Interviewer: The target is divalent-cation tolerance protein CutA from Actinomycetota: MRDMERQVVEMQITCGSEAEATTIADALVERRLAACVQALPIRSTYRWQGAIERDDELLLLVKTVAARIDDVCATVHELHSYDVPALTVVEVAGGSDDYLDWVRTETS

The starting binder is a nanobody: EVKLVESGGGLVQPGGSLRLSCAASGSTDIFKMMGWYRQTPGKQRDLVADILSSGRAYYGDSVKGRFTISRDNTKNTVYLQMNSLKPEDTAVYYCYGVNSNSDRYWGQGTQVTVSS

This is the structural model for those sequences.
Amino acid sequence: MRDMERQVVEMQITCGSEAEATTIADALVERRLAACVQALPIRSTYRWQGAIERDDELLLLVKTVAARIDDVCATVHELHSYDVPALTVVEVAGGSDDYLDWVRTETS
Amino acid sequence: EVKLVESGGGLVQPGGSLRLSCAASGSTDIFKMMGWYRQTPGKQRDLVADILSSGRAYYGDSVKGRFTISRDNTKNTVYLQMNSLKPEDTAVYYCYGVNSNSDRYWGQGTQVTVSS
């Protein structure tokens, strides 16, 4: 049975600009809070203050471990320009053992 | 034009102390992150410490307990107090900053040499 602290997770964080995405991604990797941060362009549709908004944004896929979730959240909150940044956590149910071990090593 | 200007480097004996300063000029916004990297010849820059505008700090393992980072938001200035210096701390120390728009800035570097 795996230790819950070592559980690999993918955190998903939406950024409003490439500069913001780069700042957050670099900070997370530099601080060893993430092994890898992938960025992809997205189109968002959402309700905000009574209106439907549509934006081009960047989605960060953050490969880390459960033990780092709180520190990632704190760092993102300090660096993010949004009042309520989209930040969700997805547990990684499996994958290649070498890759998952690498994630654990780079976040220790 | 925004510039980061380091000061405080120099030559010191092992066990000694130095205090580095870095001021951001040409900006009206408080930088959301400021910090210090260091580099020895032939190696990549290593994060020494950084500090968010809130005062929340992070330290690299090799300096934790010996170095203290602080900042003065009213002056857009970051400080690095370096105590118990070792020869291994010898490097060029670069100031680093991220402004409110996430623009990234580097200083020109200041030499710190720890040698008897």

All structures and binding changes here are computed predictions, not lab measurements.

How does binding shift, if at all, with M33→L + S53→A in the binder?

Designer: It is predicted to shift upward. In CDR1, leucine only grazes target R31 and L79, as methionine does. In CDR2, A53 brushes target E78, where serine has no steady contact, and neighbouring binder L52 gains packing against target L79. The loop may settle more snugly, though neither replacement can be credited alone. This becomes the parent sequence.

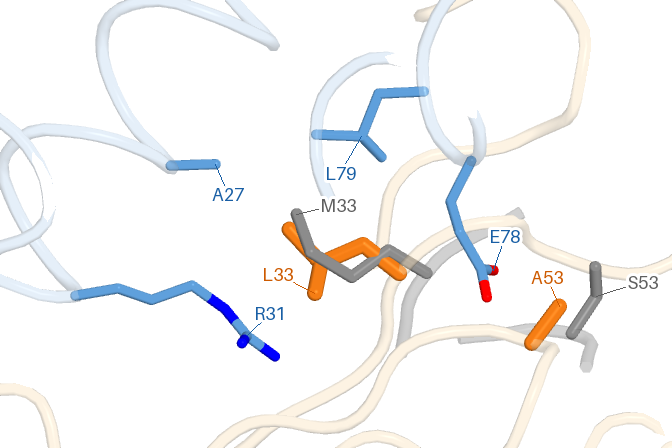
M33→L + S53→A near target R31, E78 and L79, with old side chains gray, new ones orange and target residues blue. Throughout, dashed lines are the polar contacts of just the one model drawn; the text counts only contacts that most of the models share.

Interviewer: Would A57→T + Y58→W disrupt binding?

Designer: Yes, predicted binding suffers. Threonine loses alanine's light touch on target R31, while tryptophan rests against that arginine just as tyrosine does. So small a change in contacts doesn't clearly explain the decline. The parent sequence stays.

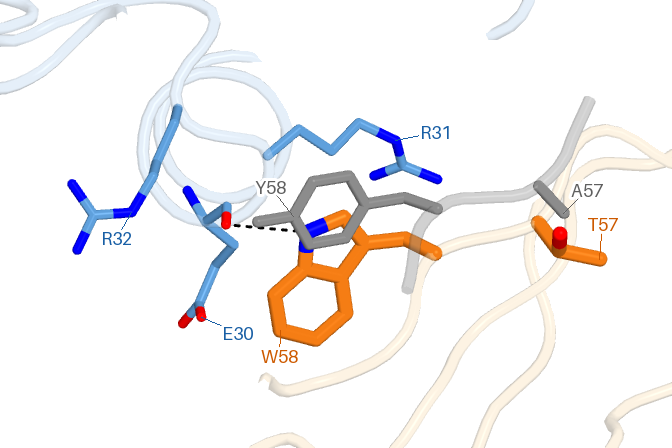
A57→T + Y58→W beside target E30, R31 and R32.

Interviewer: Would S54→V + Y58→V count as affinity maturation?

Designer: No, predicted affinity erodes sharply. Binder S54 hydrogen-bonds to target E78 through its backbone and hydroxyl, whereas valine merely leans on it. V58 still meets target R31, but without a flat ring. New contacts, from binder D50 to target R31 and binder S102 to target T23, don't compensate.

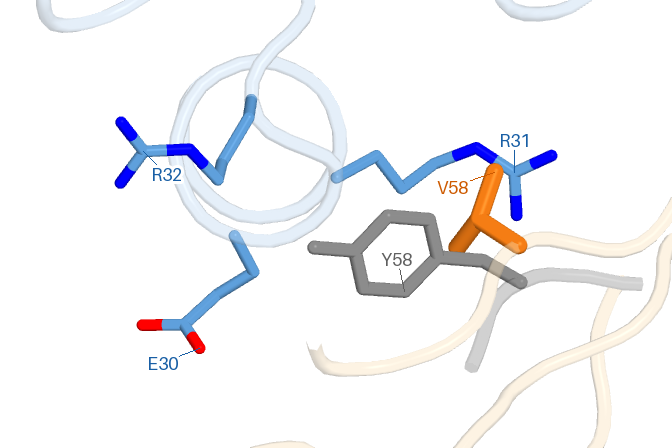
Y58→V beside target E30, R31 and R32.

Interviewer: Is I51→L + S54→T an improvement over the parent sequence?

Designer: No, it's modelled as a long step backward. Leucine gives up isoleucine's faint contact with target R31. Threonine keeps a side-chain hydrogen bond to target E78 but loses the backbone one, perhaps because its extra methyl crowds the loop.

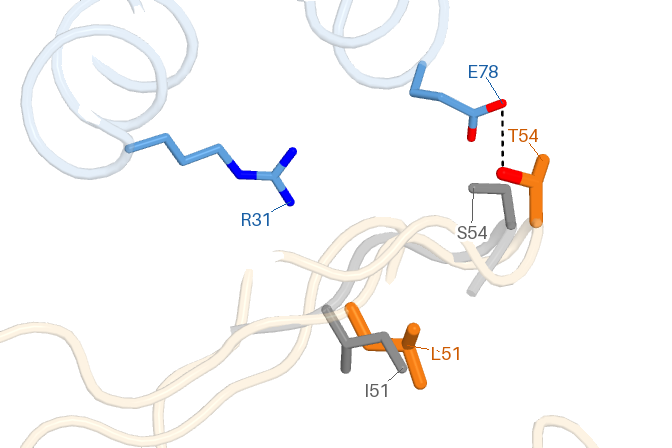
I51→L + S54→T with target R31 and E78.

Interviewer: Suppose someone swaps in L52→I + A57→Y. Is that an upgrade?

Designer: No, a large predicted downgrade. Binder L52 nestles against target R31, E78 and L79, with A57 at the fringe of R31. This design can't be reliably placed on the target, so its contacts are unknown. Isoleucine's branch near the backbone or tyrosine's bulk might disturb CDR2.

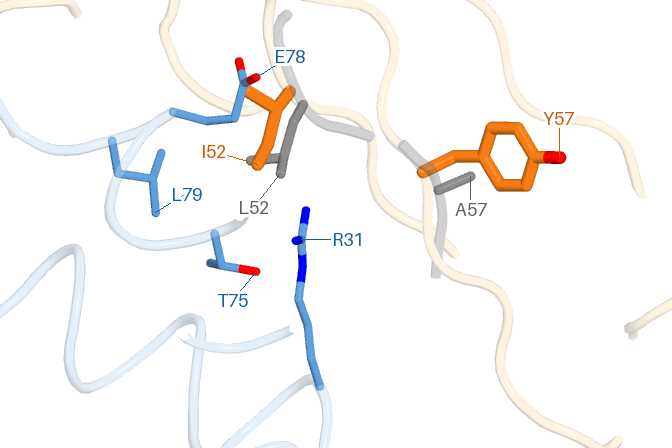
L52→I + A57→Y with target R31, T75, E78 and L79.

Interviewer: Which way, if any, does binding move with S54→Y + Y58→F?

Designer: Steeply downward in the prediction, with no dependable binding geometry. The design removes the small serine that bonds to target E78 and takes the hydroxyl off the ring lying on target R31. Since phenylalanine preserves that ring, I suspect the bulk at position 54 more.

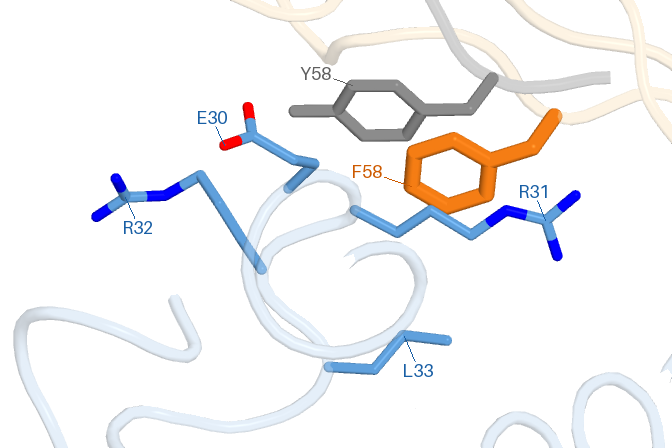
Y58→F near target E30, R31, R32 and L33.

Interviewer: Would S54→Y + Y58→D disrupt binding?

Designer: Yes, severe disruption is expected, and placement is again uncertain. Aspartate could in principle pair with target R31, but offering that charge doesn't rescue a design with tyrosine in place of binder S54.

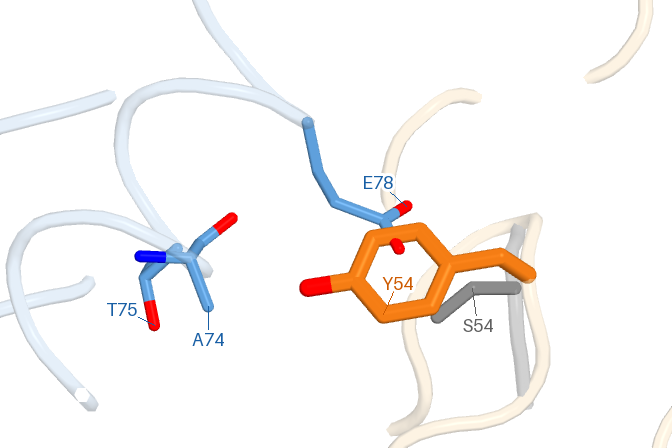
S54→Y laid onto the parent's pose, near target A74, T75 and E78.

Interviewer: Is D50→Q + S102→L an affinity-maturing change?

Designer: No, computed affinity falls a long way. Binder D50 forms a salt bridge with target R31, which neutral glutamine cannot reproduce, and S102 in CDR3 sits against target A19. The lost charge is a plausible cause, but there is no trustworthy complex to inspect.

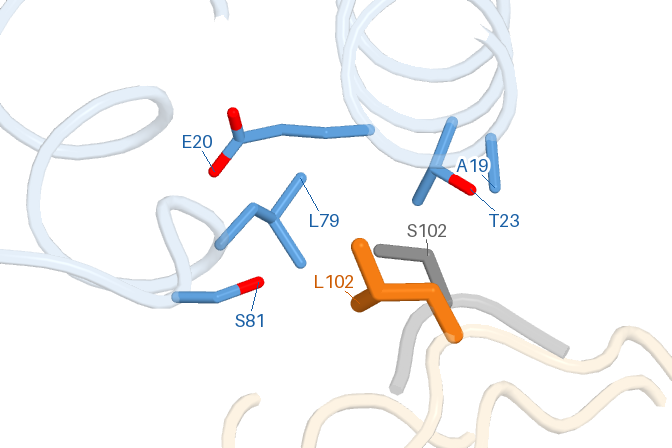
S102→L near target A19, E20 and T23.

Interviewer: Does S54→R + S102→L improve on the parent sequence?

Designer: No, it's a major predicted setback. Arginine keeps the backbone hydrogen bond to target E78, but replaces serine's side-chain bond with packing and forms no salt bridge. L102 reaches target E20 as well as A19. Binder A53 and R104 gain hydrogen bonds to target E78 and T22 respectively, while binder V98 leaves target T23. The new contacts apparently don't repay those lost.

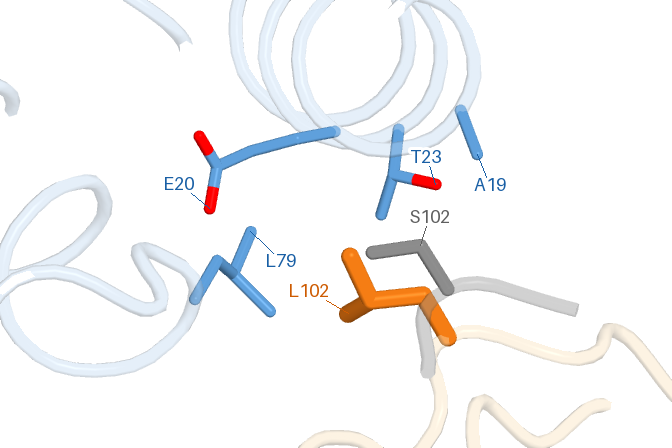
S102→L with target A19, E20, T23 and L79.

Interviewer: Say K32→F + D50→E goes in. Would that be an upgrade?

Designer: No, a steep downgrade is predicted, with no convincing docked arrangement. Binder K32 lies against target L79 and hydrogen-bonds to its backbone, a bond phenylalanine's side chain cannot make. Glutamate retains the charge that pairs with target R31, though its extra length may fit poorly.

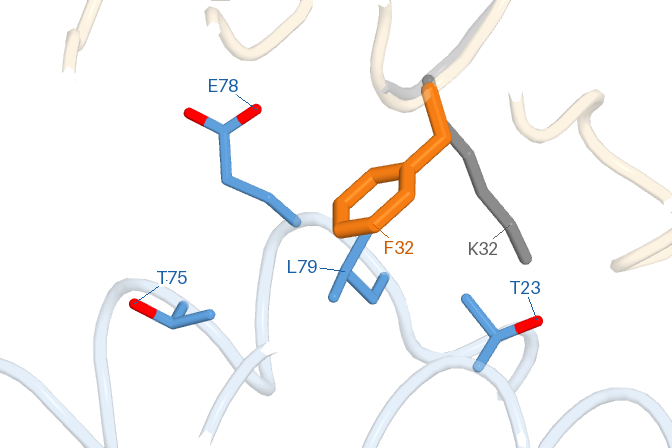
K32→F laid onto the parent's pose, near target T23, E78 and L79.

Interviewer: How does binding respond to D50→Q + L52→E?

Designer: It drops heavily in the prediction, and the new contacts can't be resolved. Target R31 loses its aspartate partner, and an acid replaces the leucine beside target E78 and L79, where it might repel the former and suit the latter's hydrophobic side chain poorly.

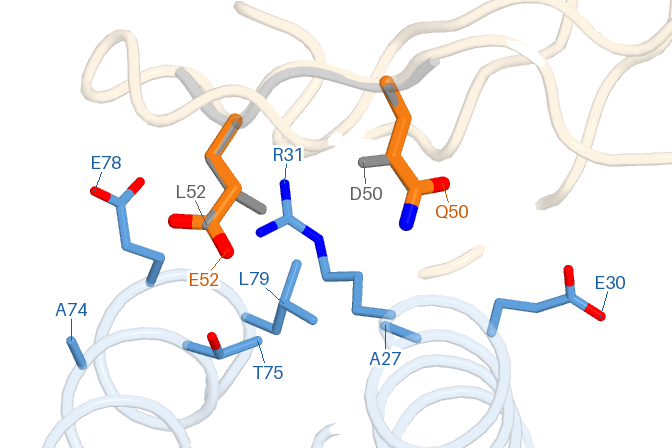
D50→Q + L52→E laid onto the parent's pose, near target R31, E78 and L79.

Interviewer: Would L52→V + R104→Y disturb binding?

Designer: Yes, modelled binding is badly disrupted, leaving no reliable pose. Valine may be too short to cover target E78 and L79 as leucine does, and tyrosine cannot maintain binder R104's salt bridge with target D26. Either could be responsible.

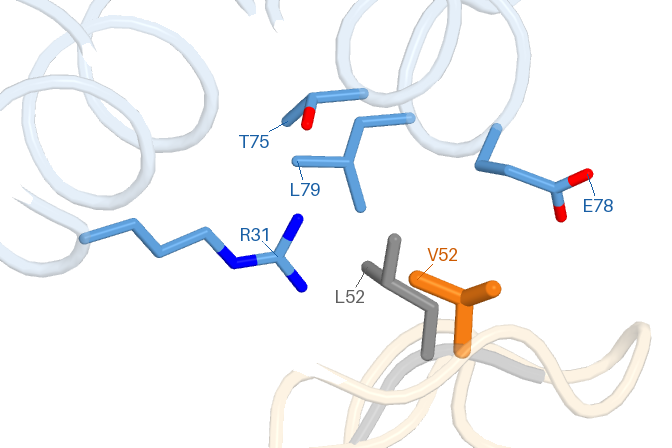
L52→V with target R31, T75, E78 and L79.

Interviewer: Would L52→P + S54→D mature affinity?

Designer: No, expected affinity erodes greatly. With the binder's position unsettled, I can only infer why. Proline restricts the backbone and lacks leucine's reach toward target L79, while aspartate puts a negative charge where serine bonds to the likewise negative target E78.

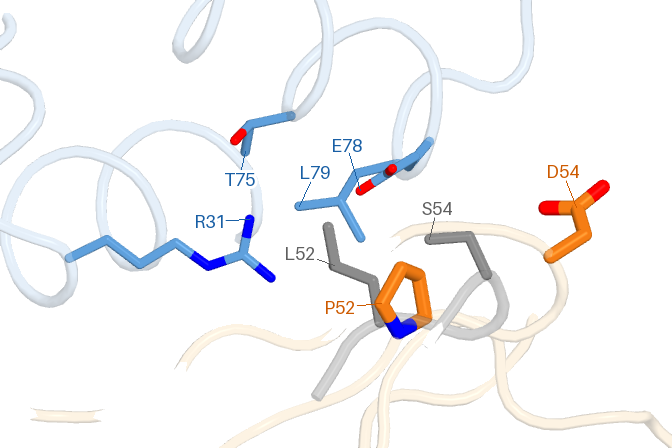
L52→P + S54→D with target R31, T75, E78 and L79.

Interviewer: Is S54→H + S102→I better than the parent sequence?

Designer: No, it's predicted to be far behind. The serines facing target E78 and A19 both give way to larger residues. Crowding is possible, but no credible complex emerges to confirm it.

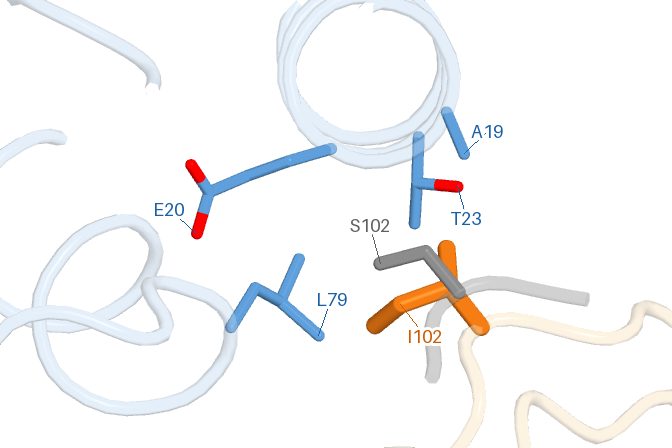
S102→I near target A19, E20, T23 and L79.

Interviewer: Suppose the replacements are L52→F + A57→P. Is that an upgrade?

Designer: Yes, a predicted upgrade. Phenylalanine keeps leucine's packing against target E78 and L79, though not R31, and proline loses alanine's glancing contact with target R31. The contacts alone don't explain the gain. The broad ring may cover the helix better, or proline may stiffen CDR2 in a useful shape. Both replacements join the parent sequence.

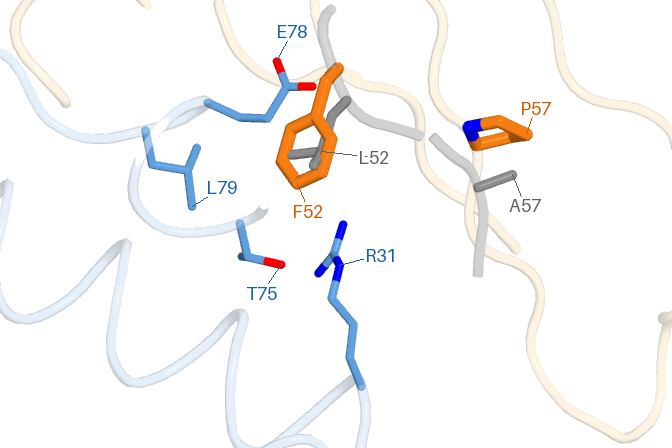
L52→F + A57→P with target R31, T75, E78 and L79.

Interviewer: How does binding shift, if at all, with K32→V + F52→K?

Designer: Far downward, by prediction, and without a well-defined pose. Valine cannot supply lysine's hydrogen bond to the backbone of target L79. K52 might attract target E78, but it sacrifices the hydrophobic ring against L79. Neither replacement is kept.

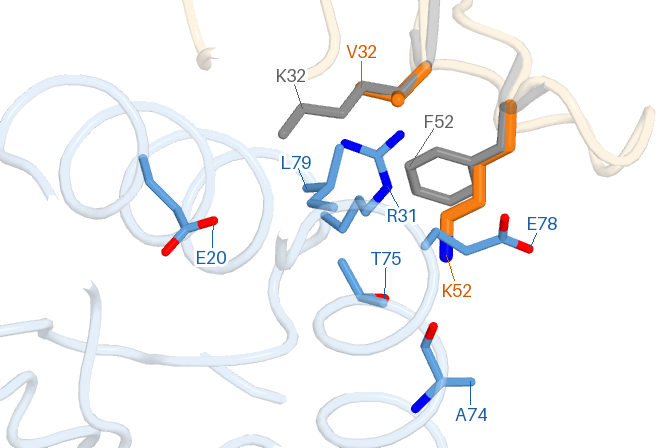
K32→V + F52→K laid onto the parent's pose, near target R31, E78 and L79.

Interviewer: Which design comes out best overall?

Designer: The one carrying M33→L + L52→F + S53→A + A57→P. Its predicted binding is far better than the starting nanobody's, with moderate confidence in the interface.

Its sequence is: EVKLVESGGGLVQPGGSLRLSCAASGSTDIFKLMGWYRQTPGKQRDLVADIFASGRPYYGDSVKGRFTISRDNTKNTVYLQMNSLKPEDTAVYYCYGVNSNSDRYWGQGTQVTVSS

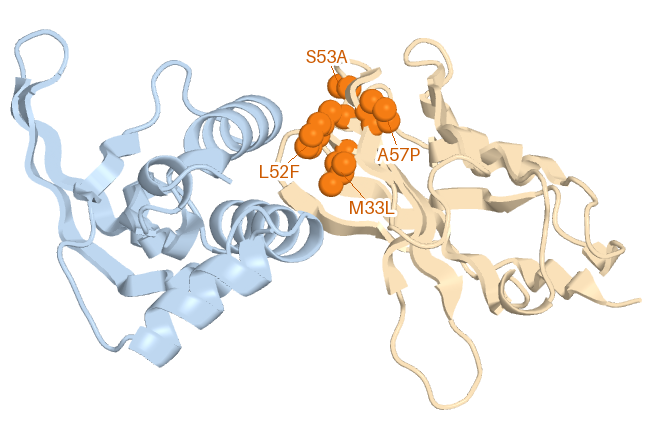
The whole final complex, with the target pale blue, the binder pale orange and side chains that differ from the start as orange spheres.

Interviewer: So what does this target want from a binder?

Designer: The predictions favor specific polar partners along its helices. Binder D50 supplies an acid for target R31, and binder R104 a base for target D26. Binder K32 donates a hydrogen bond to the backbone of target L79, while the small hydroxyl side chain of binder S54 serves target E78.

Around these, they favor close packing: a sizeable hydrophobic residue at binder position 52, phenylalanine in the best design, against target E78 and L79, and the ring of binder Y58 on target R31. Binder L47, V98 and S102 cover target E30, T23 and A19 respectively. The lightly engaged binder positions 33, 53 and 57 leave some room for tuning, and accept leucine, alanine and proline.

The predictions argue against replacing S54, even with threonine, altering K32, D50, Y58 or R104, enlarging S102, or putting a charged, beta-branched or proline residue at position 52. Because the replacements all come in pairs, these are inferences, best supported at positions 52 and 54.